# Mutating a minibinder against a ferritin-like diiron protein

The target was a bacterial ferritin-like diiron domain-containing protein.

Target sequence: MAREQVVHQLNMALQNEYKSVFQYLQNSYMVKGIRRPSLVSWLRSQAQREMADAIKLADKIVALGGIPITTVPEITHFTKSTDILRESLRLEESTVHTYQECIEMAARQDDTSLRLLLEELLTEAEQDVEELRKMVDEE

Starting minibinder sequence: GDSAADAAARAQARQYRQFLRHFAREFIKQFPPADEEGRREAQALLEEFERRLRSVDPEDPEEAEDDQFDLFLEFFQEAQRARQR

The two are predicted to dock like this:
């Protein structure tokens, strides 16, 4: 498989991370209700972690000879905590799927360093999915 | 201690700052306010954000990253308000 296709797939993952950063930040300003203080804290903490993940992906893309994409995907306006949690869950599930595809490509390229990075990121996204499912069920 | 570890910490903090500056600039470029007053306000917010980023002490890279991200949150909030005017 060509290295250009790996870089393309990583840039798709990078766009997911950018979307999560901005979507979580936007949600943290718009969320209303009694849960606002705890949700604001959680959303902003997650945005910071997603930014760190984005930097790790961008560094790897450069190491592979690629150019990290810089466009920010369109985000959606929500104010209800239930909509915010469901959208957050959907974003993380999409990220899990994208990382799984990236791991398959990394395995075909025999790039152990990339595979290990992606497995770390996948584990974090899976943990986020698990936590978000608990939050959505509680609502 | 170790001057190699200190150099690595400063490099990490510089990389994080550069990444945040890039995002702030791209945000303004891709989502500019509709009128001239809003655009001037957004540019002033960006300049203030970049000035404040340069003043963050890089000696503790994790603390520096938290401080830098807090500045980015302030910038993002104010830039969103300028967009909506």
């Amino acid at each position: 498989m060509a290295r250009e296709q790996v870089v393309h797939q990583l840039n798709m993952a990078l766009q997911n991370e950018y979307k999560s950063v901005f979507q979580y930040l936007q949600n943290s300003y718009m969320v209303k209700g009694i849960r606002r203080p705890s949700l604001v804290s959680w959303l902003r903490s997650q945005a910071q972690r997603e930014m760190a993940d984005a930097i790790k992906l961008a560094d790897k893309i450069v190491a592979l000879g690629g150019i990290p994409i810089t466009t920010v995907p369109e985000i959606t306006h929500f104010t209800k905590s239930t909509d915010i949690l469901r959208e957050s869950l959907r974003l993380e599930e999409s990220t899990v799927h994208t990382y799984q595809e990236c791991i398959e490509m990394a395995a075909r390229q025999d790039d152990t360093s990339l595979r290990l990075l992606l497995e770390e990121l996948l584990t974090e996204a899976e943990q986020d999915v698990e936590e978000l499912r608990k939050m959505v069920d509680e609502e | 201690g170790d001057s190699a570890a200190d150099a690595a910490a400063r490099a990490q903090a510089r990389q994080y700052r550069q990444f945040l500056r890039h995002f702030a600039r791209e945000f303004i470029k891709q989502f500019p306010p509709a009128d001239e007053e809003g655009r001037r306000e957004a540019q002033a917010l960006l300049e203030e954000f970049e000035r404040r980023l340069r003043s963050v002490d890089p000696e503790d890279p994790e603390e520096a990253e938290d401080d830098q991200f807090d500045l980015f949150l302030e910038f993002f909030q104010e830039a969103q308000r300028a967009r909506q005017r």

All structures and outcomes described here were predicted by computation, and none was measured in an experiment.

## The binder's first and third helices

The first mutant, F23L in the binder's first helix, was predicted to bind better than the starting design. Phenylalanine had rested against target Y18 and M51; leucine kept both and added target F22, while binder Q30 gained contact with target V72. The smaller side chain may have fitted this hydrophobic patch more comfortably. This mutant became the incumbent, the best design so far and the basis for further mutations.

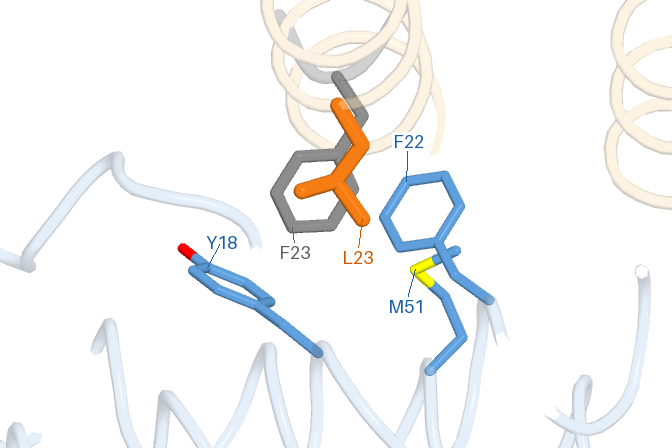
F23L, with the old side chain in gray, the new one in orange and target Y18, F22 and M51 in blue. Here and below, any dashes link polar atoms that lie close in one sampled model; the text follows the consensus of the predictions, so the two can differ.

F27Y and F72S together gave a mutant predicted to bind far worse. Binder F27 had touched target F22, and F72, on the third helix, had met target F22, L25 and M51. The mutant could not be placed reliably. Both mutations added polarity at a greasy surface, though their effects could not be separated.

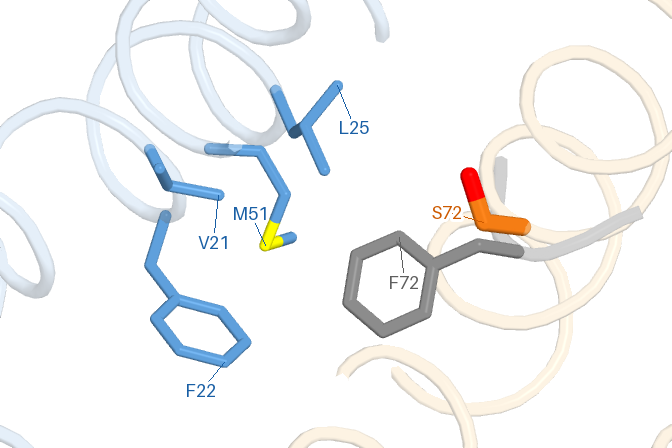
F72S laid onto the earlier design's pose, beside target V21, F22, L25 and M51.

With Y16F, in the first helix, predicted binding was far worse than the incumbent's. The tyrosine had lain against target M51 and I55, and removing its hydroxyl left no dependable binding arrangement. Those contacts did not explain so large a loss.

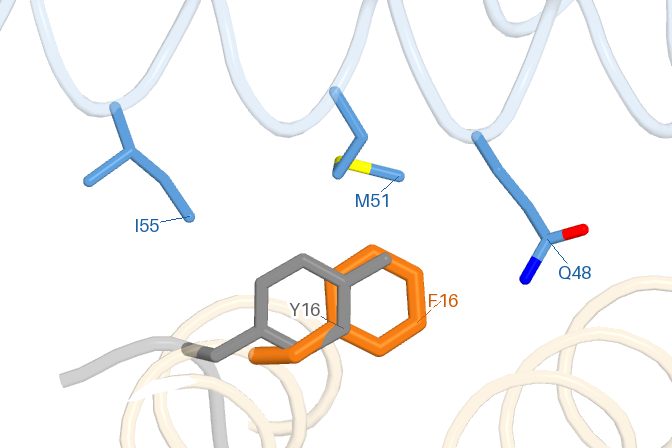
Y16F near target Q48, M51 and I55.

E65A, in the third helix, was predicted to bind worse. The glutamate had only grazed target Q48, yet the alanine mutant's placement was uncertain. Such a marginal contact offered no clear reason.

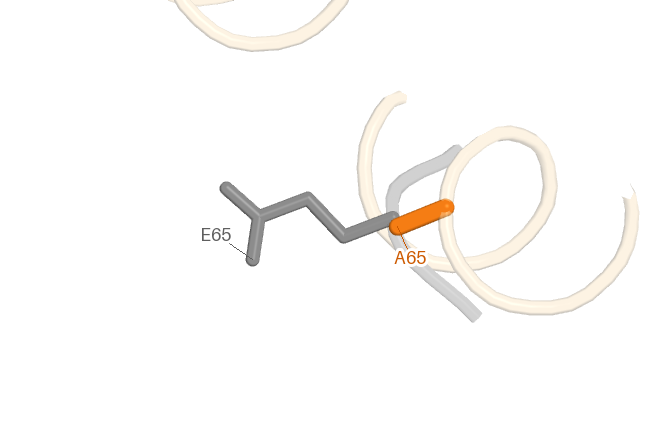
E65A, with no target residue close enough to be drawn.

The first-helix mutant Q15M was also predicted to bind worse. Glutamine had touched target I55 and hydrogen-bonded to target D59. Methionine instead lay against target A58 and D59, and binder F19 also reached A58. The new packing apparently did not repay the loss of a polar partner for the aspartate.

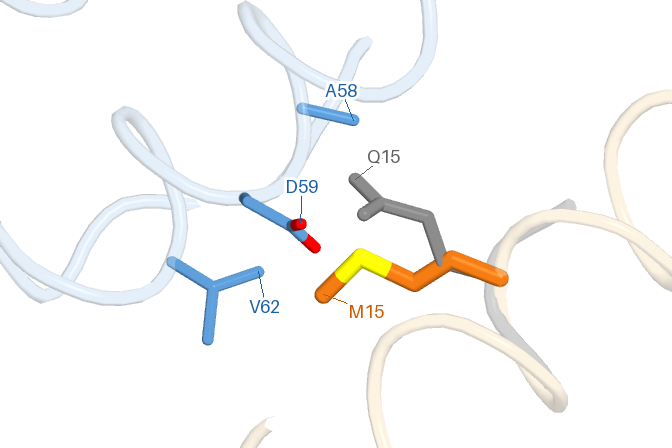
Q15M beside target A58, D59 and V62, with the old binder laid onto the new pose.

F69Y, on the third helix, made predicted binding far worse. The phenylalanine had nestled among target L25, R44, A47 and Q48, whereas the mutant had no trustworthy placement. An added hydroxyl needs room and a hydrogen-bond partner, and this site may have lacked one or both.

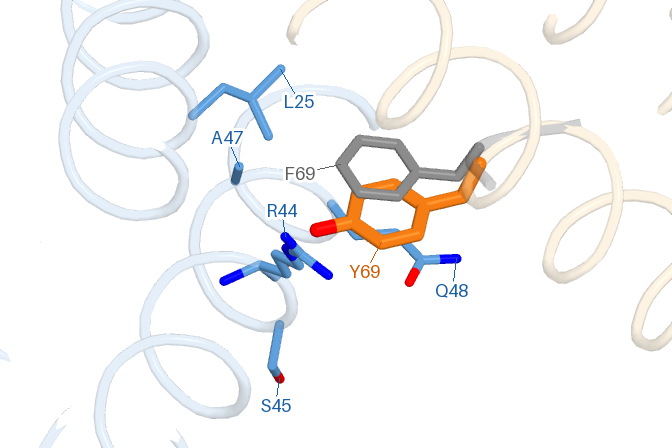
F69Y laid onto the earlier design's pose, among target L25, R44, S45, A47 and Q48.

## Along the target's loop at T70 to V72

Q30V, at the end of the first helix, was predicted to bind far worse. Glutamine had hydrogen-bonded to the backbone of target T70 and V72 while touching T71 and V72. Valine's side chain cannot make such bonds, and its branching suits helices poorly; either could explain why no convincing complex emerged. The incumbent still carried only F23L.

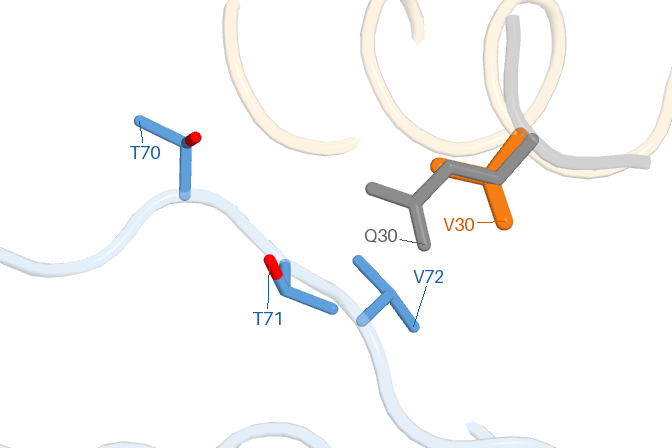
Q30V laid onto the earlier design's pose, next to target T70, T71 and V72.

The mutant combining E26L and Q30N was predicted to bind far better, and it became the incumbent. Binder E26 had touched only target T70, while leucine also reached target Y18 and F22, plausibly extending the hydrophobic interface. N30 preserved the glutamine's backbone bonds and packing with a shorter side chain.

Elsewhere, binder H22 traded contact with target T70 for a hydrogen bond to target Y18, binder K29 bonded to T70, and binder F31 met target F22. Binder Y16 lost target M51 and I55. This mutant alone could not apportion the gain between its mutations.

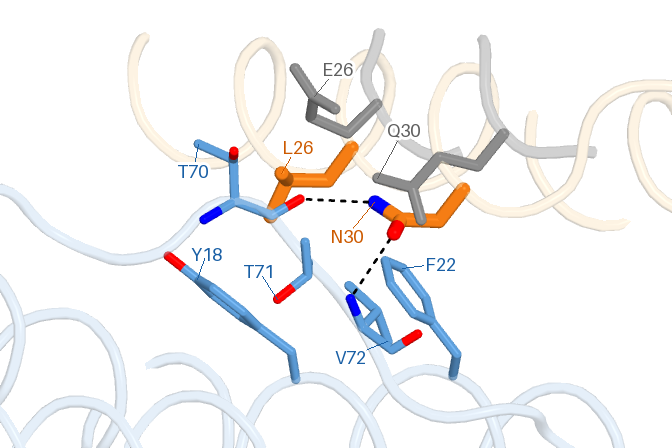
E26L and Q30N with target Y18, F22, T70, T71 and V72.

## The hydrophobic face and the binder's loop

Pairing F69L with F76L, both on the third helix, led to worse predicted binding. In the incumbent, F69 had touched target Q48 and M51; leucine met L25, R44 and Q48. Binder F76 had spanned target F22, L25, Q26 and Y29, but its replacement kept only L25.

Although the gains included a salt bridge from binder D70 to target R44, binder Q15 and Q80 lost their hydrogen bonds to target D59 and Q26, respectively. The leucines probably covered this surface less fully than the rings, but neither was tested alone.

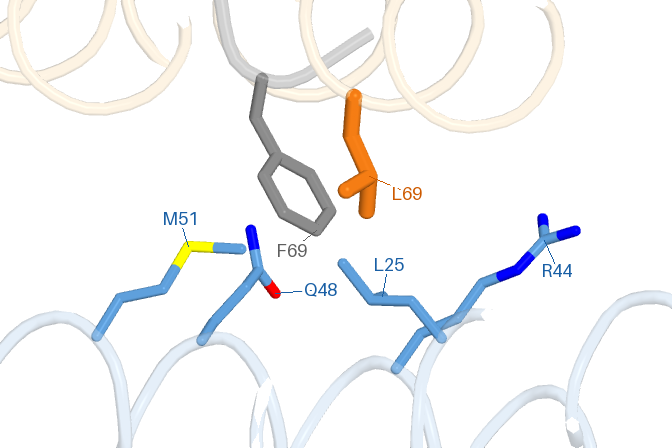
F69L among target L25, R44, Q48 and M51.

A mutant carrying L23Y and F31N was predicted to bind far worse. Binder L23 had sat against target Y18, F22 and M51, and F31, in the loop after the first helix, against target F22, V72 and I75. No reliable complex was found. Crowding at position 23, lost hydrophobic contact at 31, or both could have been responsible.

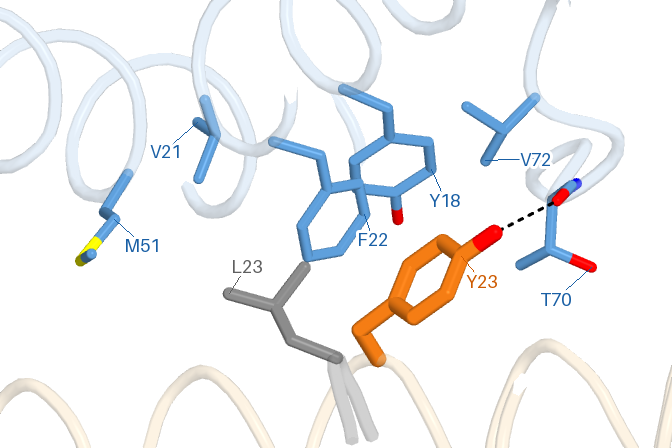
L23Y with target Y18, V21, F22, M51, T70 and V72.

For F31E alone, predicted binding was far worse. Glutamate gave up the ring's contacts with target F22, V72 and I75 and merely brushed P73 and E74. Binder L73 gained target Y29, but binder H22, K29 and N30 lost hydrogen bonds to target Y18, T70 and V72, respectively. A negative charge may have been unwelcome between a hydrophobic patch and the acidic target E74.

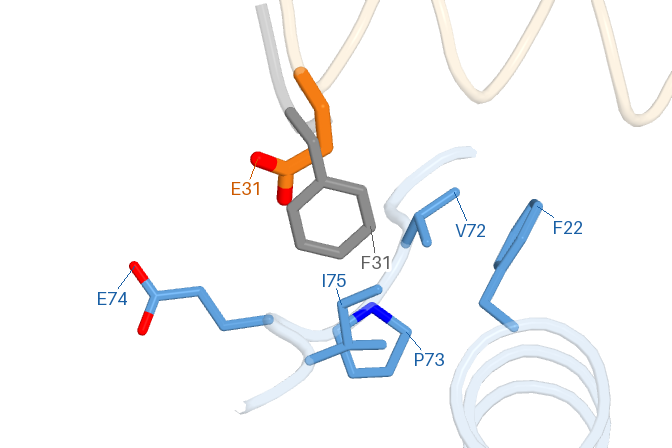
F31E beside target F22, V72, P73, E74 and I75.

K29L with F31K was likewise predicted to bind far worse. The mutations removed the binder amine that had bonded to target T70 and the ring that had met target F22, V72 and I75. With the mutant's position unresolved, neither loss could be singled out.

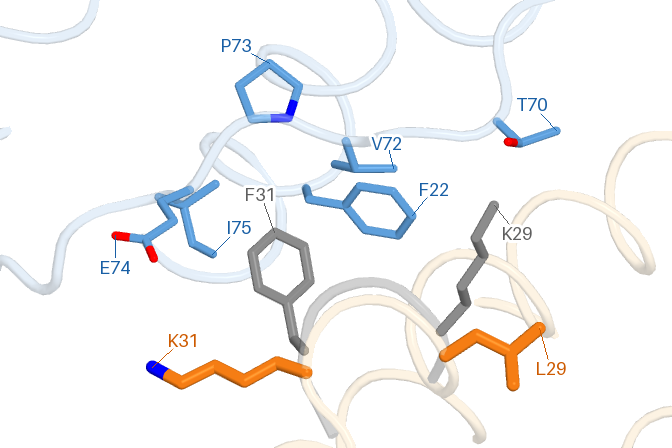
F31K and K29L near target F22, T70, V72, P73, E74 and I75.

The third-helix mutations F69S and R83E together made predicted binding far worse, leaving no credible placement. Binder F69 had contacted target Q48 and M51, while R83 had only skimmed target E74. Serine may have left a gap, and glutamate may have repelled E74, but the two effects were entangled.

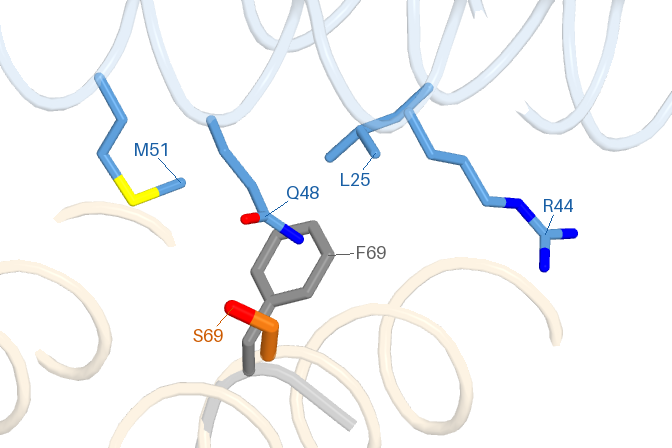
F69S with target L25, R44, Q48 and M51.

When F31H was combined with F69Q, the mutant was predicted to bind far worse. More polar side chains replaced one ring facing target F22, V72 and I75 and another facing target Q48 and M51. The resulting complex was too uncertain to show what either new residue did.

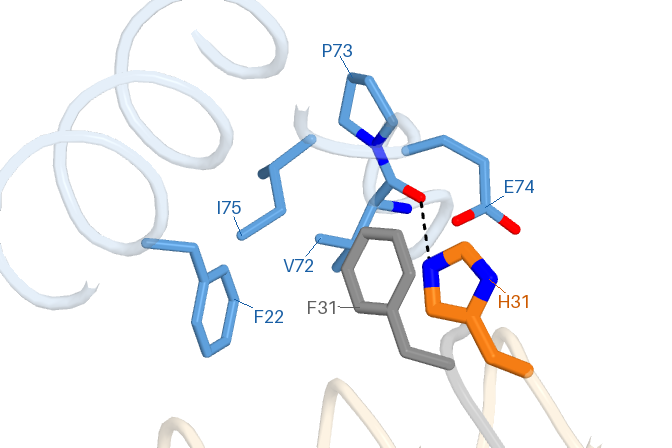
F31H near target F22, V72, P73, E74 and I75.

F72R, on the third helix, was predicted to bind far worse and yielded no dependable structure of the complex. Phenylalanine had covered target L25 and M51, where burying a charge would probably be costly. A need for a hydrophobic residue here also fitted the earlier mutant containing F72S.

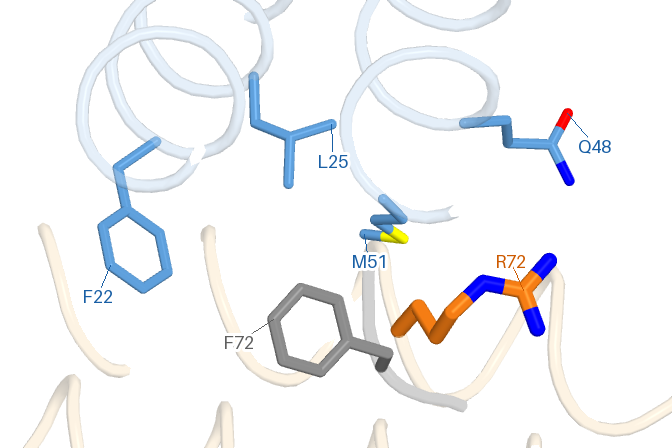
F72R laid onto the earlier design's pose, beside target F22, L25, Q48 and M51.

## Binder positions 30 and 31

N30Q, which restored the original glutamine while keeping L26, was predicted to bind far worse. Asparagine had bonded to the backbone of target T70 and V72 and touched T71; glutamine engaged only V72. Binder K29 lost its bond to T70 and binder F31 lost target F22, although binder Q15 and Y16 gained target I55. The shorter amide therefore mattered alongside L26, perhaps because it better matched the distance to the target's loop.

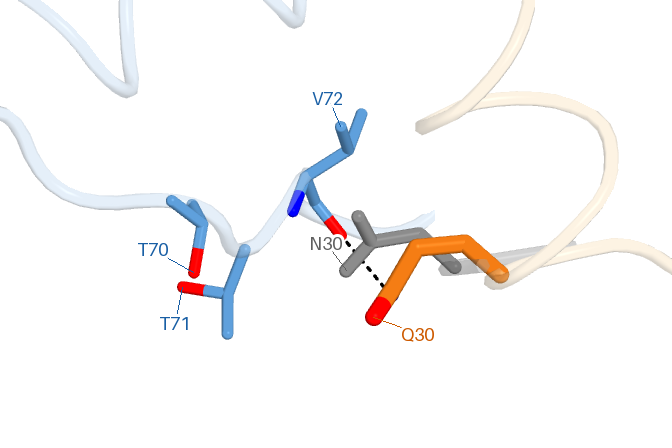
N30Q against target T70, T71 and V72.

F31H on its own was predicted to bind better, and it replaced the incumbent. Histidine exchanged the phenylalanine's contacts with target F22, V72 and I75 for hydrogen bonds to the backbone of V72 and P73 and contact with E74. Binder Y16 regained target M51 and I55, and binder D66 bonded to target Q48, while binder H22 and K29 lost their bonds to target Y18 and T70.

A ring able to donate hydrogen bonds may have suited this backbone in a way that glutamate could not. The result also pointed to F69Q as the likely liability in the earlier pairing.

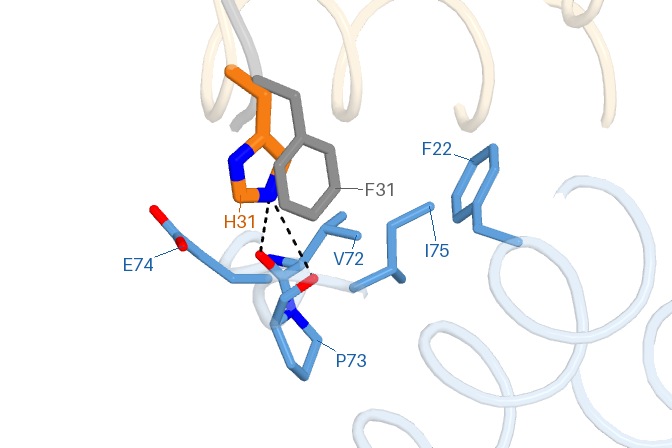
F31H alongside target F22, V72, P73, E74 and I75.

## The interface as a whole

The best design overall carried F23L, E26L, Q30N and F31H. It was predicted to bind far better than the start, with a confidently modelled interface.

Final sequence: GDSAADAAARAQARQYRQFLRHLARLFIKNHPPADEEGRREAQALLEEFERRLRSVDPEDPEEAEDDQFDLFLEFFQEAQRARQR

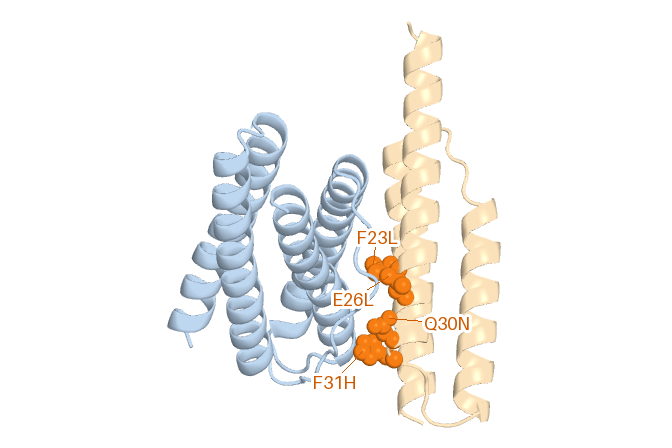
The final complex, with the target in pale blue, the binder in pale orange and side chains that differ from the start as orange spheres.

The predictions favored a broad hydrophobic face over target Y18, F22, L25, Y29, M51 and I55. Binder Y16, F19, L20, L23 and F27 supplied it from the first helix, and F69, F72, L73 and F76 from the third. Single mutations supported tyrosine at 16, leucine at 23 and phenylalanine at 69 and 72. Around this face, binder Q15, D66 and Q80 hydrogen-bonded to target D59, Q48 and Q26, respectively.

Along the target's loop, the predictions favored side chains that bonded to its backbone: asparagine at binder position 30 and histidine at 31. Leucine at 26 accompanied them, though E26L was never tried alone. In the binder, the predictions argued against a charge at 72, a hydroxyl at 69, glutamate at 31, valine at 30, methionine at 15 and, for unclear reasons, alanine at 65.